Designing a minibinder against a Bacteroidota acyltransferase

The target is an acyltransferase from Bacteroidota, possibly just one domain of it.

Target sequence: MLKLCKKKFQSFADTAEIRPGVYVVGCSKISIGNRVAIRPGSMIHGMSDNLTTSIIIEDDVLLGSGVHMYVSNHCYDNPDIPIYDQGHYPSEPIIIRKGAWLGANVIVLPGVEIGANTVVAAGAVVTKSLPAKVVAGGVPAKIIKTIQNFQAENKG

Starting binder: MSVLEALAMAGISPQQFLEIALREMKKMAKADPDDPDNPPGFTKEDRRELMRLIFLDLAKEFGIKNPEEYLDDPEKMVEIMEKVLEKLEAAQ

Predicted structure:
């Protein structure tokens, strides 16, 4: 256990493994499913003033080394008020759906949902939600192809 | 707000981001099929396509001219982004 108490998490499945060297902030707002594996160097920032659950990591998700997730409490997308007056305006939740695989050094921005069984290539910056069963990558992340089977070179 | 500004709000500087992206581009340029960070079924062509997408996006963010000239040369794409990183370091 990341030497953090599992009781501090909103939900922490018995079969999940968070390796030493993972930094978690806002554990009480984070839900971790079964068979989740999080590699060292990852930073899971779930602190939020107004969300009951800020980060959901569903069953069978694999996070590579150095993955960053951040639910920002400052947002610029409301042009009707100054950013400082938005204050704690809402961190949007991050949801990583069942079976998704995030490569090393992937960065997930606030409000992103990554669909079930989606693969995010290493080094990607995910700024918008991704549907299920795709391979995405890049800065910002773009969908490269649909996962219909993983037998190489069969597409096309 | 740009992607770099959003990353800054998450505590990731443009230099740190570029260092990470460049490290991943270098892996993609080598196209090592045994890299344990590769997703299953991720082909050599998938890596090349991803590398090109990353390079084009970074070129746009950092003002690289004529990026299309380099899309068939993975080593050149890496060299160009290494120069961008050097400029960021020198501009501090």
């Amino acid at each position: 256990m990341l030497k953090l108490c599992k009781k501090k998490f909103q939900s922490f499945a018995d079969t999940a493994e968070i390796r030493p060297g993972v930094y978690v902030v806002g554990c009480s707002k984070i839900s971790i499913g079964n068979r989740v594996a999080i590699r060292p160097g990852s930073m899971i920032h779930g602190m939020s003033d107004n969300l009951t659950t800020s980060i959901i990591i569903e069953d069978d998700v694999l996070l590579g080394s150095g993955v960053h997730m951040y639910v920002s409490n400052h947002c610029y997308d409301n042009p009707d008020i100054p950013i400082y007056d938005q204050g704690h305006y809402p961190s949007e939740p991050i949801i990583i759906r069942k079976g998704a695989w995030l490569g090393a050094n992937v960065i997930v921005l606030p409000g992103v949902e990554i669909g079930a069984n989606t693969v995010v290539a290493a080094g990607a910056v995910v700024t918008k939600s991704l549907p299920a069963k795709v391979v995405a990558g890049g800065v910002p992340a773009k969908i490269i192809k649909t996962i219909q089977n993983f037998q190489a070179e069969n597409k096309g | 707000m740009s992607v770099l500004e959003a990353l800054a709000m998450a505590g990731i500087s443009p230099q740190q981001f570029l260092e990470i992206a460049l490290r991943e581009m270098k892996k993609m340029a080598k196209a090592d099929p045994d890299d344990p960070d590769n997703p299953p079924g991720f082909t050599k062509e998938d890596r090349r396509e991803l590398m090109r997408l990353i390079f084009l996006d970074l070129a746009k963010e950092f003002g690289i001219k004529n990026p299309e000239e380099y899309l068939d040369d993975p080593e050149k794409m890496v060299e160009i982004m290494e120069k961008v990183l050097e400029k960021l370091e020198a501009a501090q």

All structures and binding changes below are a computer model's predictions, and none has been measured.

1. The first mutant carries Glu45Ile in the binder's third helix, where the glutamate makes no lasting contact with the target. Predicted binding is reduced, and the model cannot place the mutant with confidence. The contacts offer no explanation, though trading a charge for a hydrophobic side chain may affect the binder itself. The starting design remains the current lead.

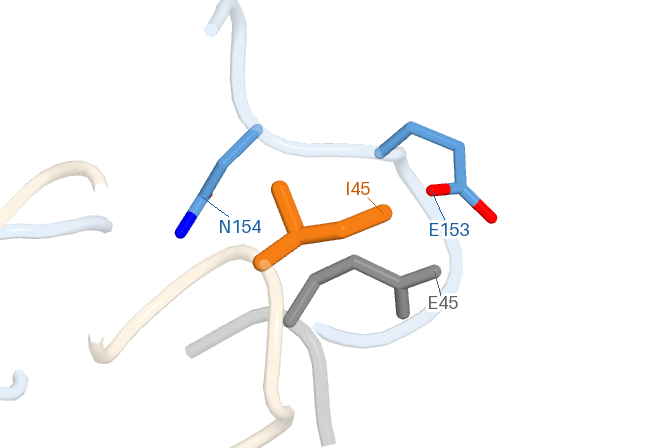
Glu45Ile near target Glu153 and Asn154, with the old side chain in gray, the new one in orange and target residues in blue. Throughout, dashed lines are the polar contacts of just the one model drawn; the text goes by what most predictions agree on, which may be fewer bonds.

2. Leu53Ile, also in the third helix, changes a leucine that rests against target Ile144. This mutation is predicted to boost binding greatly. Ile53 touches the same strand residue, while binder Phe17 gains contact with target Ile107, Glu24 packs against target Asn105, and Met1 leaves target Tyr76. Moving the side-chain branch closer to the backbone may seat the whole binder a little differently. The mutant becomes the current lead.

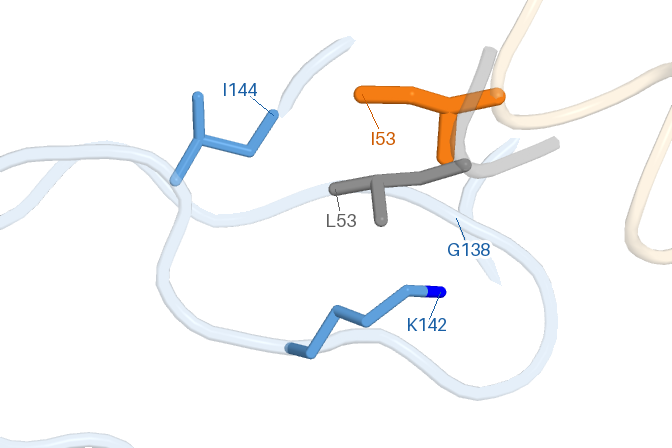
Leu53Ile with target Gly138, Lys142 and Ile144.

3. Phe17Leu and Ile20Phe come together in the second helix. Phe17 covers target Ile107, Val125 and Val139, and Ile20 lies against His68 and Asn105. Predicted binding is essentially unchanged. Leu17 keeps only Val139, but Phe20 adds Ile107 to its predecessor's partners, and binder Leu58 picks up Val139. Coverage lost at one position is plausibly made up at another. Neither mutation is kept.

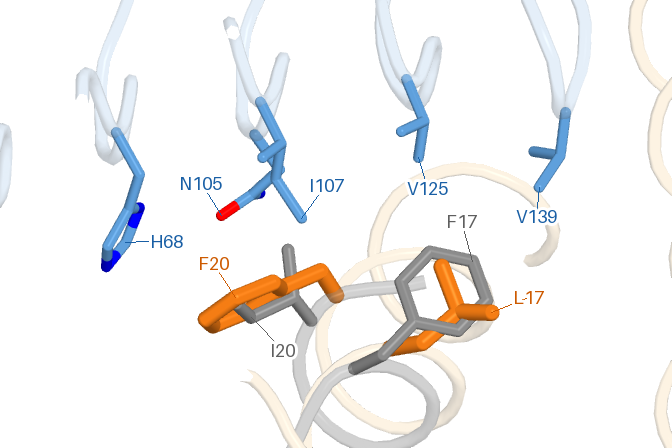
Phe17Leu and Ile20Phe with target His68, Asn105, Ile107, Val125 and Val139.

4. This mutant pairs Met9Lys, in the first helix, with Asn38Asp, in a loop. Met9 nestles against target Asn73, Tyr76 and Tyr89 and forms a backbone-to-backbone hydrogen bond with His74, whereas Asn38 only grazes Trp101. The calculation strongly disfavors the pair. Lys9 merely brushes the tyrosines, the backbone bond is gone, and binder Val3, Leu7 and Ala10 lose contacts too, although Leu50 gains target Ile144. Asp38 stays marginal. A charge that unseats the first helix is the likelier cause, but the mutations are not tested separately.

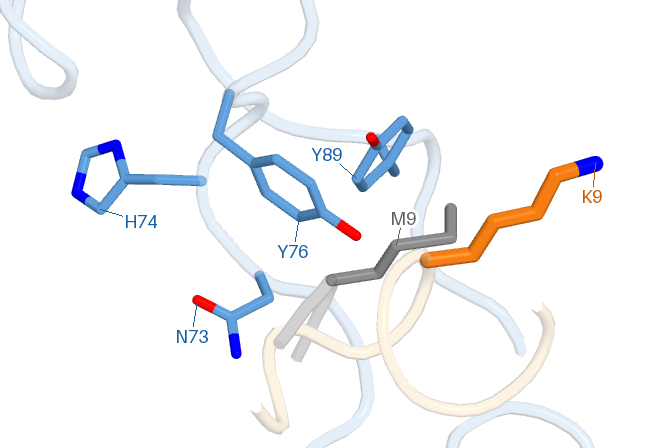
Met9Lys with target Asn73, His74, Tyr76 and Tyr89.

5. Ile20Arg puts a long, charged side chain where isoleucine meets target His68 and Asn105. Predicted binding stays about the same. Arg20 retains both contacts, reaches Ile107, and hydrogen-bonds to His68 and to the backbone of Gly66 and Asn105. Meanwhile, binder Phe17 loses Ile107. That loss, or the cost of stripping water from arginine, may offset the new bonds. The current lead keeps Ile20.

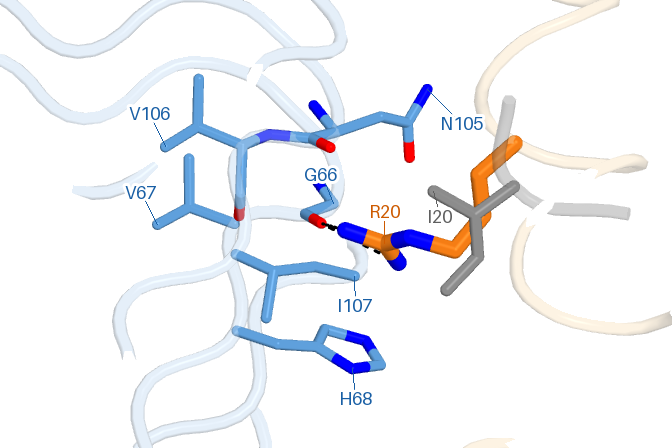
Ile20Arg among target Gly66, His68, Asn105 and Ile107.

6. Pro40Leu replaces a binder loop proline that lies against target Trp101. The modelled interface deteriorates sharply, leaving no reliable binding orientation. Leucine is hydrophobic too, so the loss probably concerns shape: proline restrains the backbone and offers a compact ring for the tryptophan to rest on. Pro40 stays.

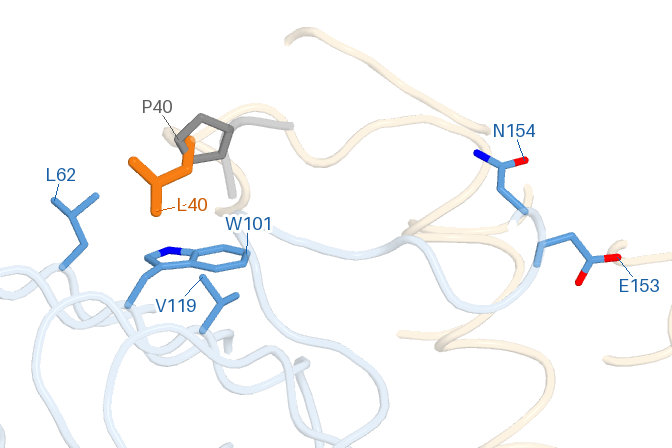
Pro40Leu with target Trp101 and Val119.

7. Here the mutations are Ala10His and Asp37Leu. Ala10, in the first helix, touches target Tyr70. Asp37, in a loop, forms a salt bridge with Arg39, hydrogen-bonds to the side chain and backbone of Ser65, and contacts Ala104. Together they are predicted to destabilize the complex severely, and no convincing arrangement emerges. Leucine cannot supply aspartate's polar bonds, and histidine may be too large beside Tyr70. Either could be responsible, and both are dropped.

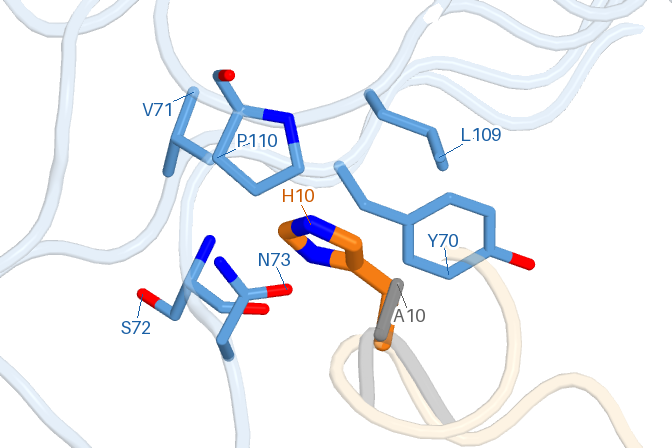
Ala10His, overlaid on the earlier design's pose, near target Tyr70, Ser72, Asn73 and Leu109.

8. Leu7Val and Arg23Gln shorten a side chain in each of the first two helices. Leu7 spans target Ile107 and Val125, and Arg23 hydrogen-bonds to Asn105. The combination is predicted to diminish binding. Val7 reaches only Val125, and Gln23 scarcely meets Asn105. Binder Met9 also loses its backbone bond to His74 and its contact with Tyr89, and Ile12 leaves Tyr70. Lost reach is a reasonable explanation, though the blame cannot be divided. The current lead stands.

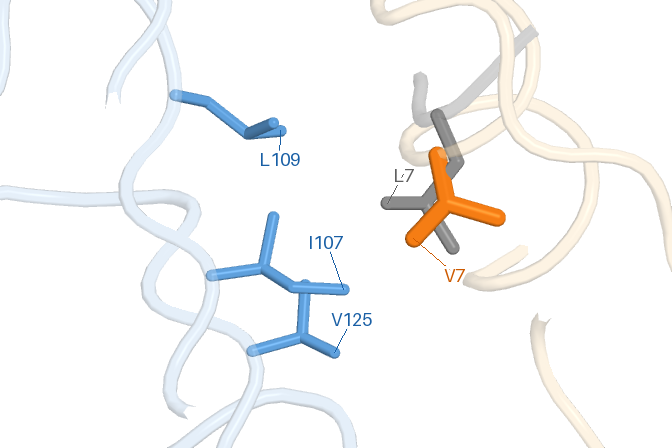
Leu7Val with target Ile107, Leu109 and Val125.

9. Leu50Phe enlarges a third-helix residue that, in the current lead, packs against target Ala121. The modelled interface improves. Phe50 holds on to Ala121 and extends to the strand residues Val135 and Ile144, while binder Leu58 gains Val139. The aromatic ring appears to fill a hydrophobic space that leucine only partly occupies. This mutant, carrying Leu53Ile and Leu50Phe, is now the current lead.

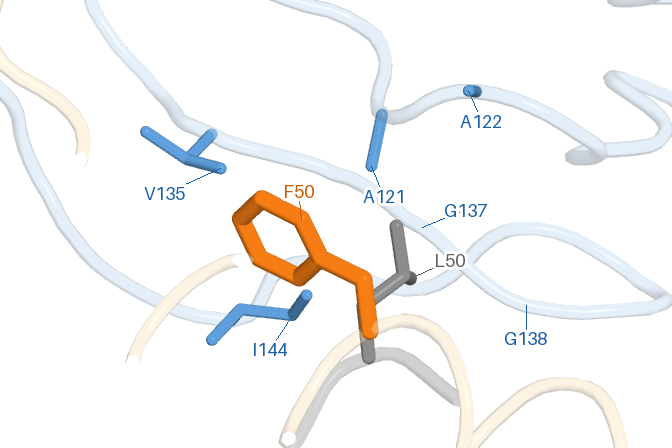
Leu50Phe with target Ala121, Val135, Gly137 and Ile144.

10. Ile20Arg is tried with Phe50 in place, in a design where Ile20 contacts target His68, Asn105 and Ile107. Predicted binding is greatly reduced, and the model finds no placement it can trust. The same mutation was neutral in mutant 5, so its effect evidently depends on the rest of the binder. The contacts do not reveal why, and the mutant is discarded.

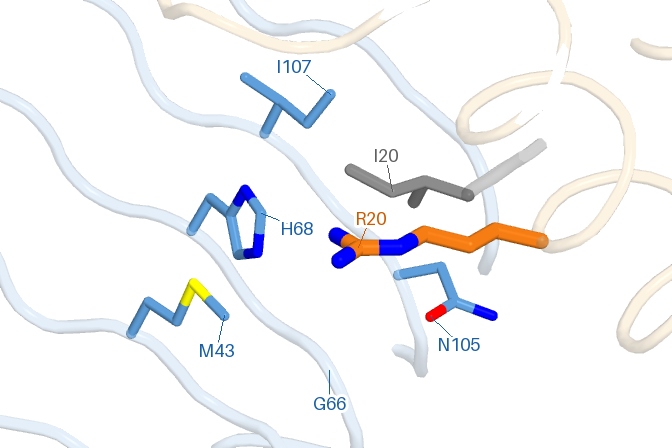
Ile20Arg with target Met43, Gly66, His68, Asn105 and Ile107.

11. Pro33Val alters a binder loop residue with no persistent target contact. It is disfavored by the calculation. Val33 makes no steady contact either, yet binder Ile20 loses target Ile107 and Leu58 loses Val139. The effect looks indirect, perhaps because the proline shapes the loop and so helps position the neighboring helices. Pro33 is retained.

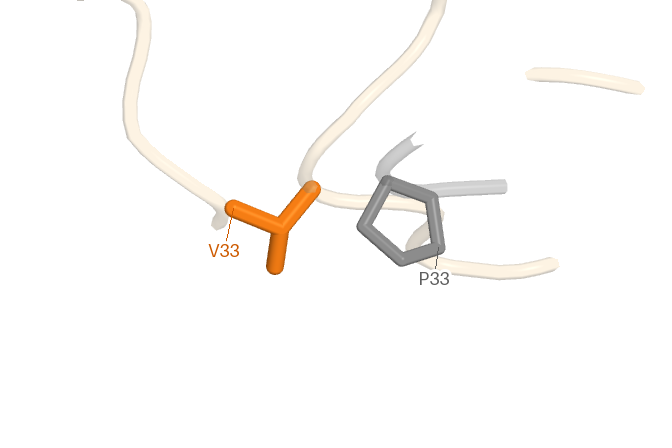
Pro33Val, with no target residue near enough to be drawn.

12. Glu24Asp removes one methylene from a second-helix side chain that hydrogen-bonds to target Asn105 and packs against Asn105, Ala122 and Gly123. The mutation is predicted to destabilize the complex substantially, and the binder's position becomes uncertain. Since the charge is the same, length probably matters: aspartate may be unable to lie along this surface and still reach its partner. It is also less suited to a helix. Glu24 stays.

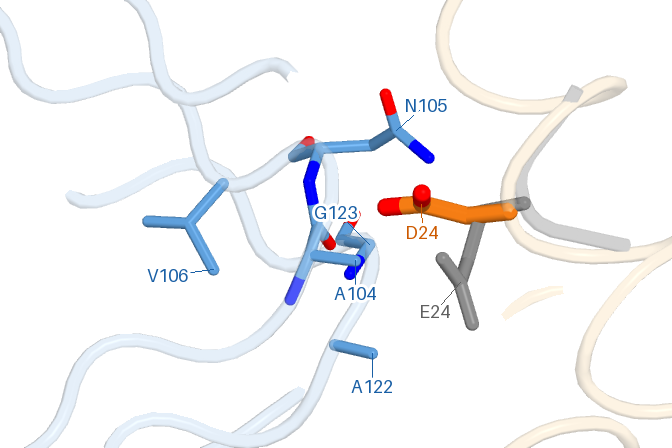
Glu24Asp, overlaid on the earlier design's pose, with target Ala104, Asn105, Ala122 and Gly123.

13. Met28Phe and Phe50Ile change residues that face adjacent parts of the target. Met28, in the second helix, touches Ala122, and Phe50 covers Ala121, Val135 and Ile144. Predicted binding falls steeply, with no dependable model of the complex. Giving up the ring at position 50 could undo the gain of mutant 9, while a rigid ring at 28 could crowd Ala122. Their separate effects are unknown, and neither is carried forward.

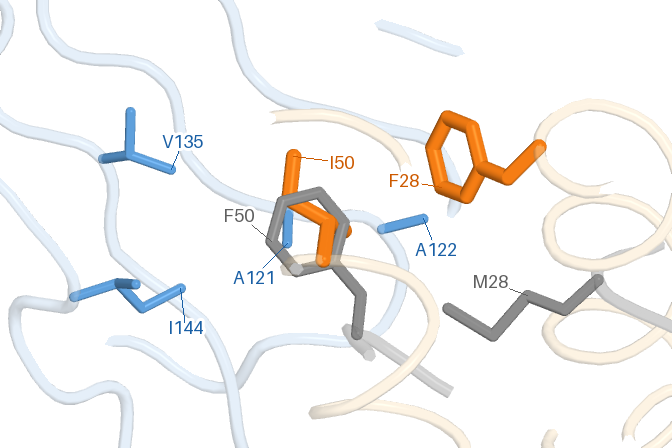
Met28Phe and Phe50Ile with target Ala121, Ala122, Val135 and Ile144.

14. This mutant combines Ile20Arg with Ile54Leu. Ile20 lies against target His68, Asn105 and Ile107, and Ile54, in the third helix, against Gly123 and Gly138. The pair is favored by the calculation. Arg20 keeps the isoleucine's contacts and forms the hydrogen bonds seen in mutant 5, while Leu54 only skims Ala122, Gly123 and Val139. Binder Glu24 gains Ala104, although Phe17 loses Ile107, Leu58 loses Val139, and Arg23 gives up its bond to Asn105. The only difference from mutant 10 is Leu54, so looser packing there may let the binder settle where arginine fits. Ile54Leu is not tested without Arg20, and both pass into the current lead.

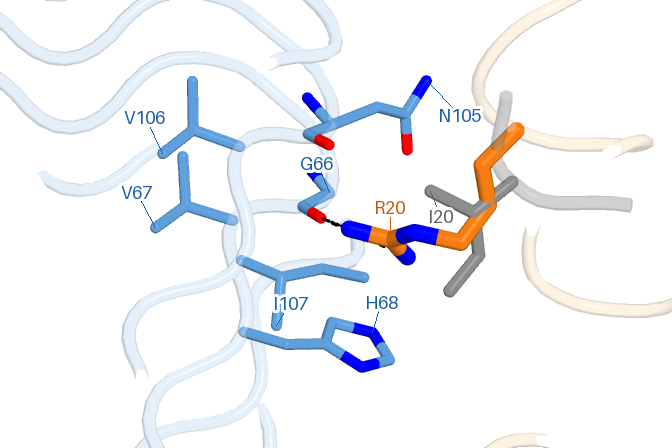
Ile20Arg with target Gly66, Val67, His68, Asn105 and Ile107.

15. Pro40Gln and Leu54Asp introduce polar side chains in place of the proline on target Trp101 and the leucine lightly touching Ala122, Gly123 and Val139. The modelled interface deteriorates markedly. Gln40 contacts Trp101 and Ala121 and hydrogen-bonds to the backbone of Val120 and Ala122, while Asp54 bonds to the backbone of Val139. The binder shifts, bringing its Phe42 onto Ala121 and its Asp46 and Glu49 onto Ile144. However, Leu7 leaves Ile107 and Val125, and Met9 loses its bond to His74. The new bonds seem a poor trade for the first helix's grip, and the pair is rejected.

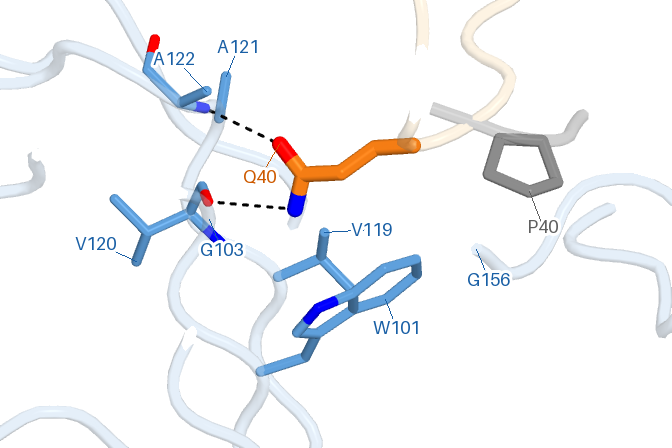
Pro40Gln, with the old binder overlaid on the new pose, near target Trp101, Val120, Ala121 and Ala122.

16. Arg20Leu replaces the arginine that packs against target His68, Asn105 and Ile107 and hydrogen-bonds to His68 and the backbone of Gly66 and Asn105. The change is predicted to diminish binding. Leu20 preserves the packing but cannot make those bonds, which suggests that they contribute once Phe50 and Leu54 are both present. The current lead keeps Arg20.

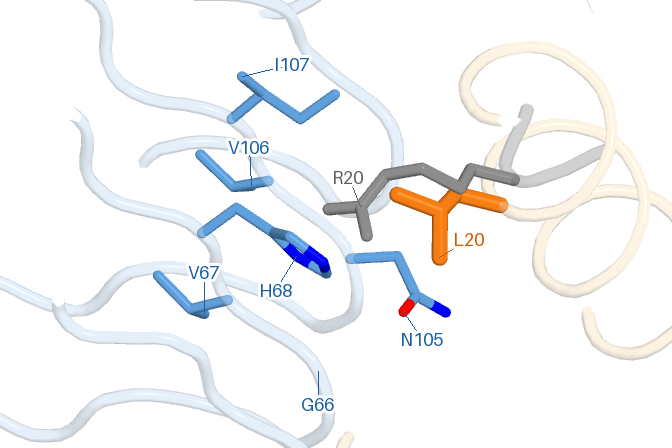
Arg20Leu with target Gly66, His68, Asn105 and Ile107.

17. Arg23Glu reverses the charge of a second-helix residue that now only brushes target Asn105, and Ile53Phe enlarges the side chain resting on Ile144. The calculation heavily disfavors this mutant. Glu23 still grazes Asn105 and Phe53 still meets Ile144, so the contacts do not account for the drop. Mutant 2 suggests that position 53 is sensitive to shape, but the charge reversal could matter as well. Neither mutation is adopted.

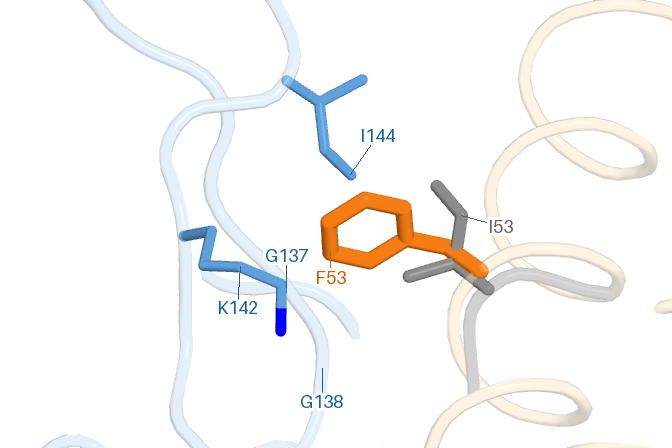
Ile53Phe with target Gly137, Gly138, Lys142 and Ile144.

The best design overall is mutant 14, which carries Ile20Arg, Leu50Phe, Leu53Ile and Ile54Leu. Its predicted binding is greatly improved over the starting design, and its interface is modelled with confidence.

Final binder: MSVLEALAMAGISPQQFLERALREMKKMAKADPDDPDNPPGFTKEDRREFMRILFLDLAKEFGIKNPEEYLDDPEKMVEIMEKVLEKLEAAQ

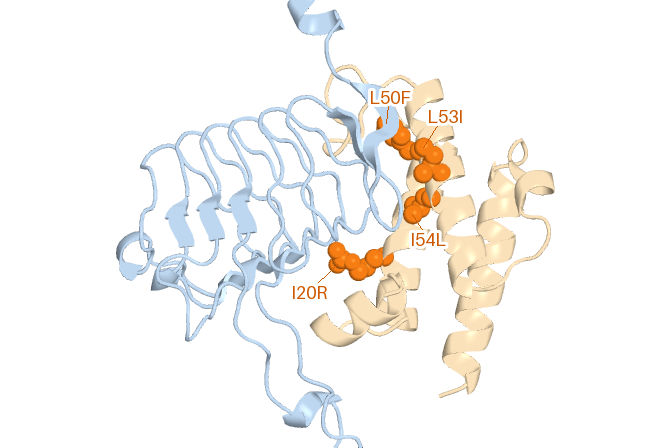
The final complex, with the target in pale blue, the binder in pale orange and the side chains that differ from the start as orange spheres.

For this target, the predictions favor closely fitted hydrophobic side chains. The clearest cases are in the binder's third helix: an aromatic Phe50 across target Ala121, Val135 and Ile144, and a branched Ile53 against Ile144. Elsewhere, binder Val3, Leu7, Ile12 and Phe17 cover the surface formed by target Tyr70, Ile107, Val125 and Val139. Met9 lies against the target's Tyr76 and Tyr89 with its backbone bonded to His74, and Pro39 and Pro40 rest on Trp101.

The favored polar residues have the reach to meet specific partners. Binder position 24 needs glutamate's length at target Asn105. Arg20 bonds to His68 and the nearby backbone, but pays off only in the design that also has Leu54. Binder Asp37, Asp46 and Asp57 pair with target Arg39, Lys145 and Lys142 respectively, although none is tested alone.

The predictions argue against replacing the binder's Pro33 or Pro40, shortening Glu24, or swapping Glu45 for isoleucine, even though positions 33 and 45 make no steady target contact. Paired mutants also suggest caution with a charge at position 9 or 54, a shorter side chain at 7, loss of the acid at 37, and extra bulk at 10, 28 or 53. Added hydrogen bonds are not enough in themselves: the favored designs keep the first helix and its packing in place.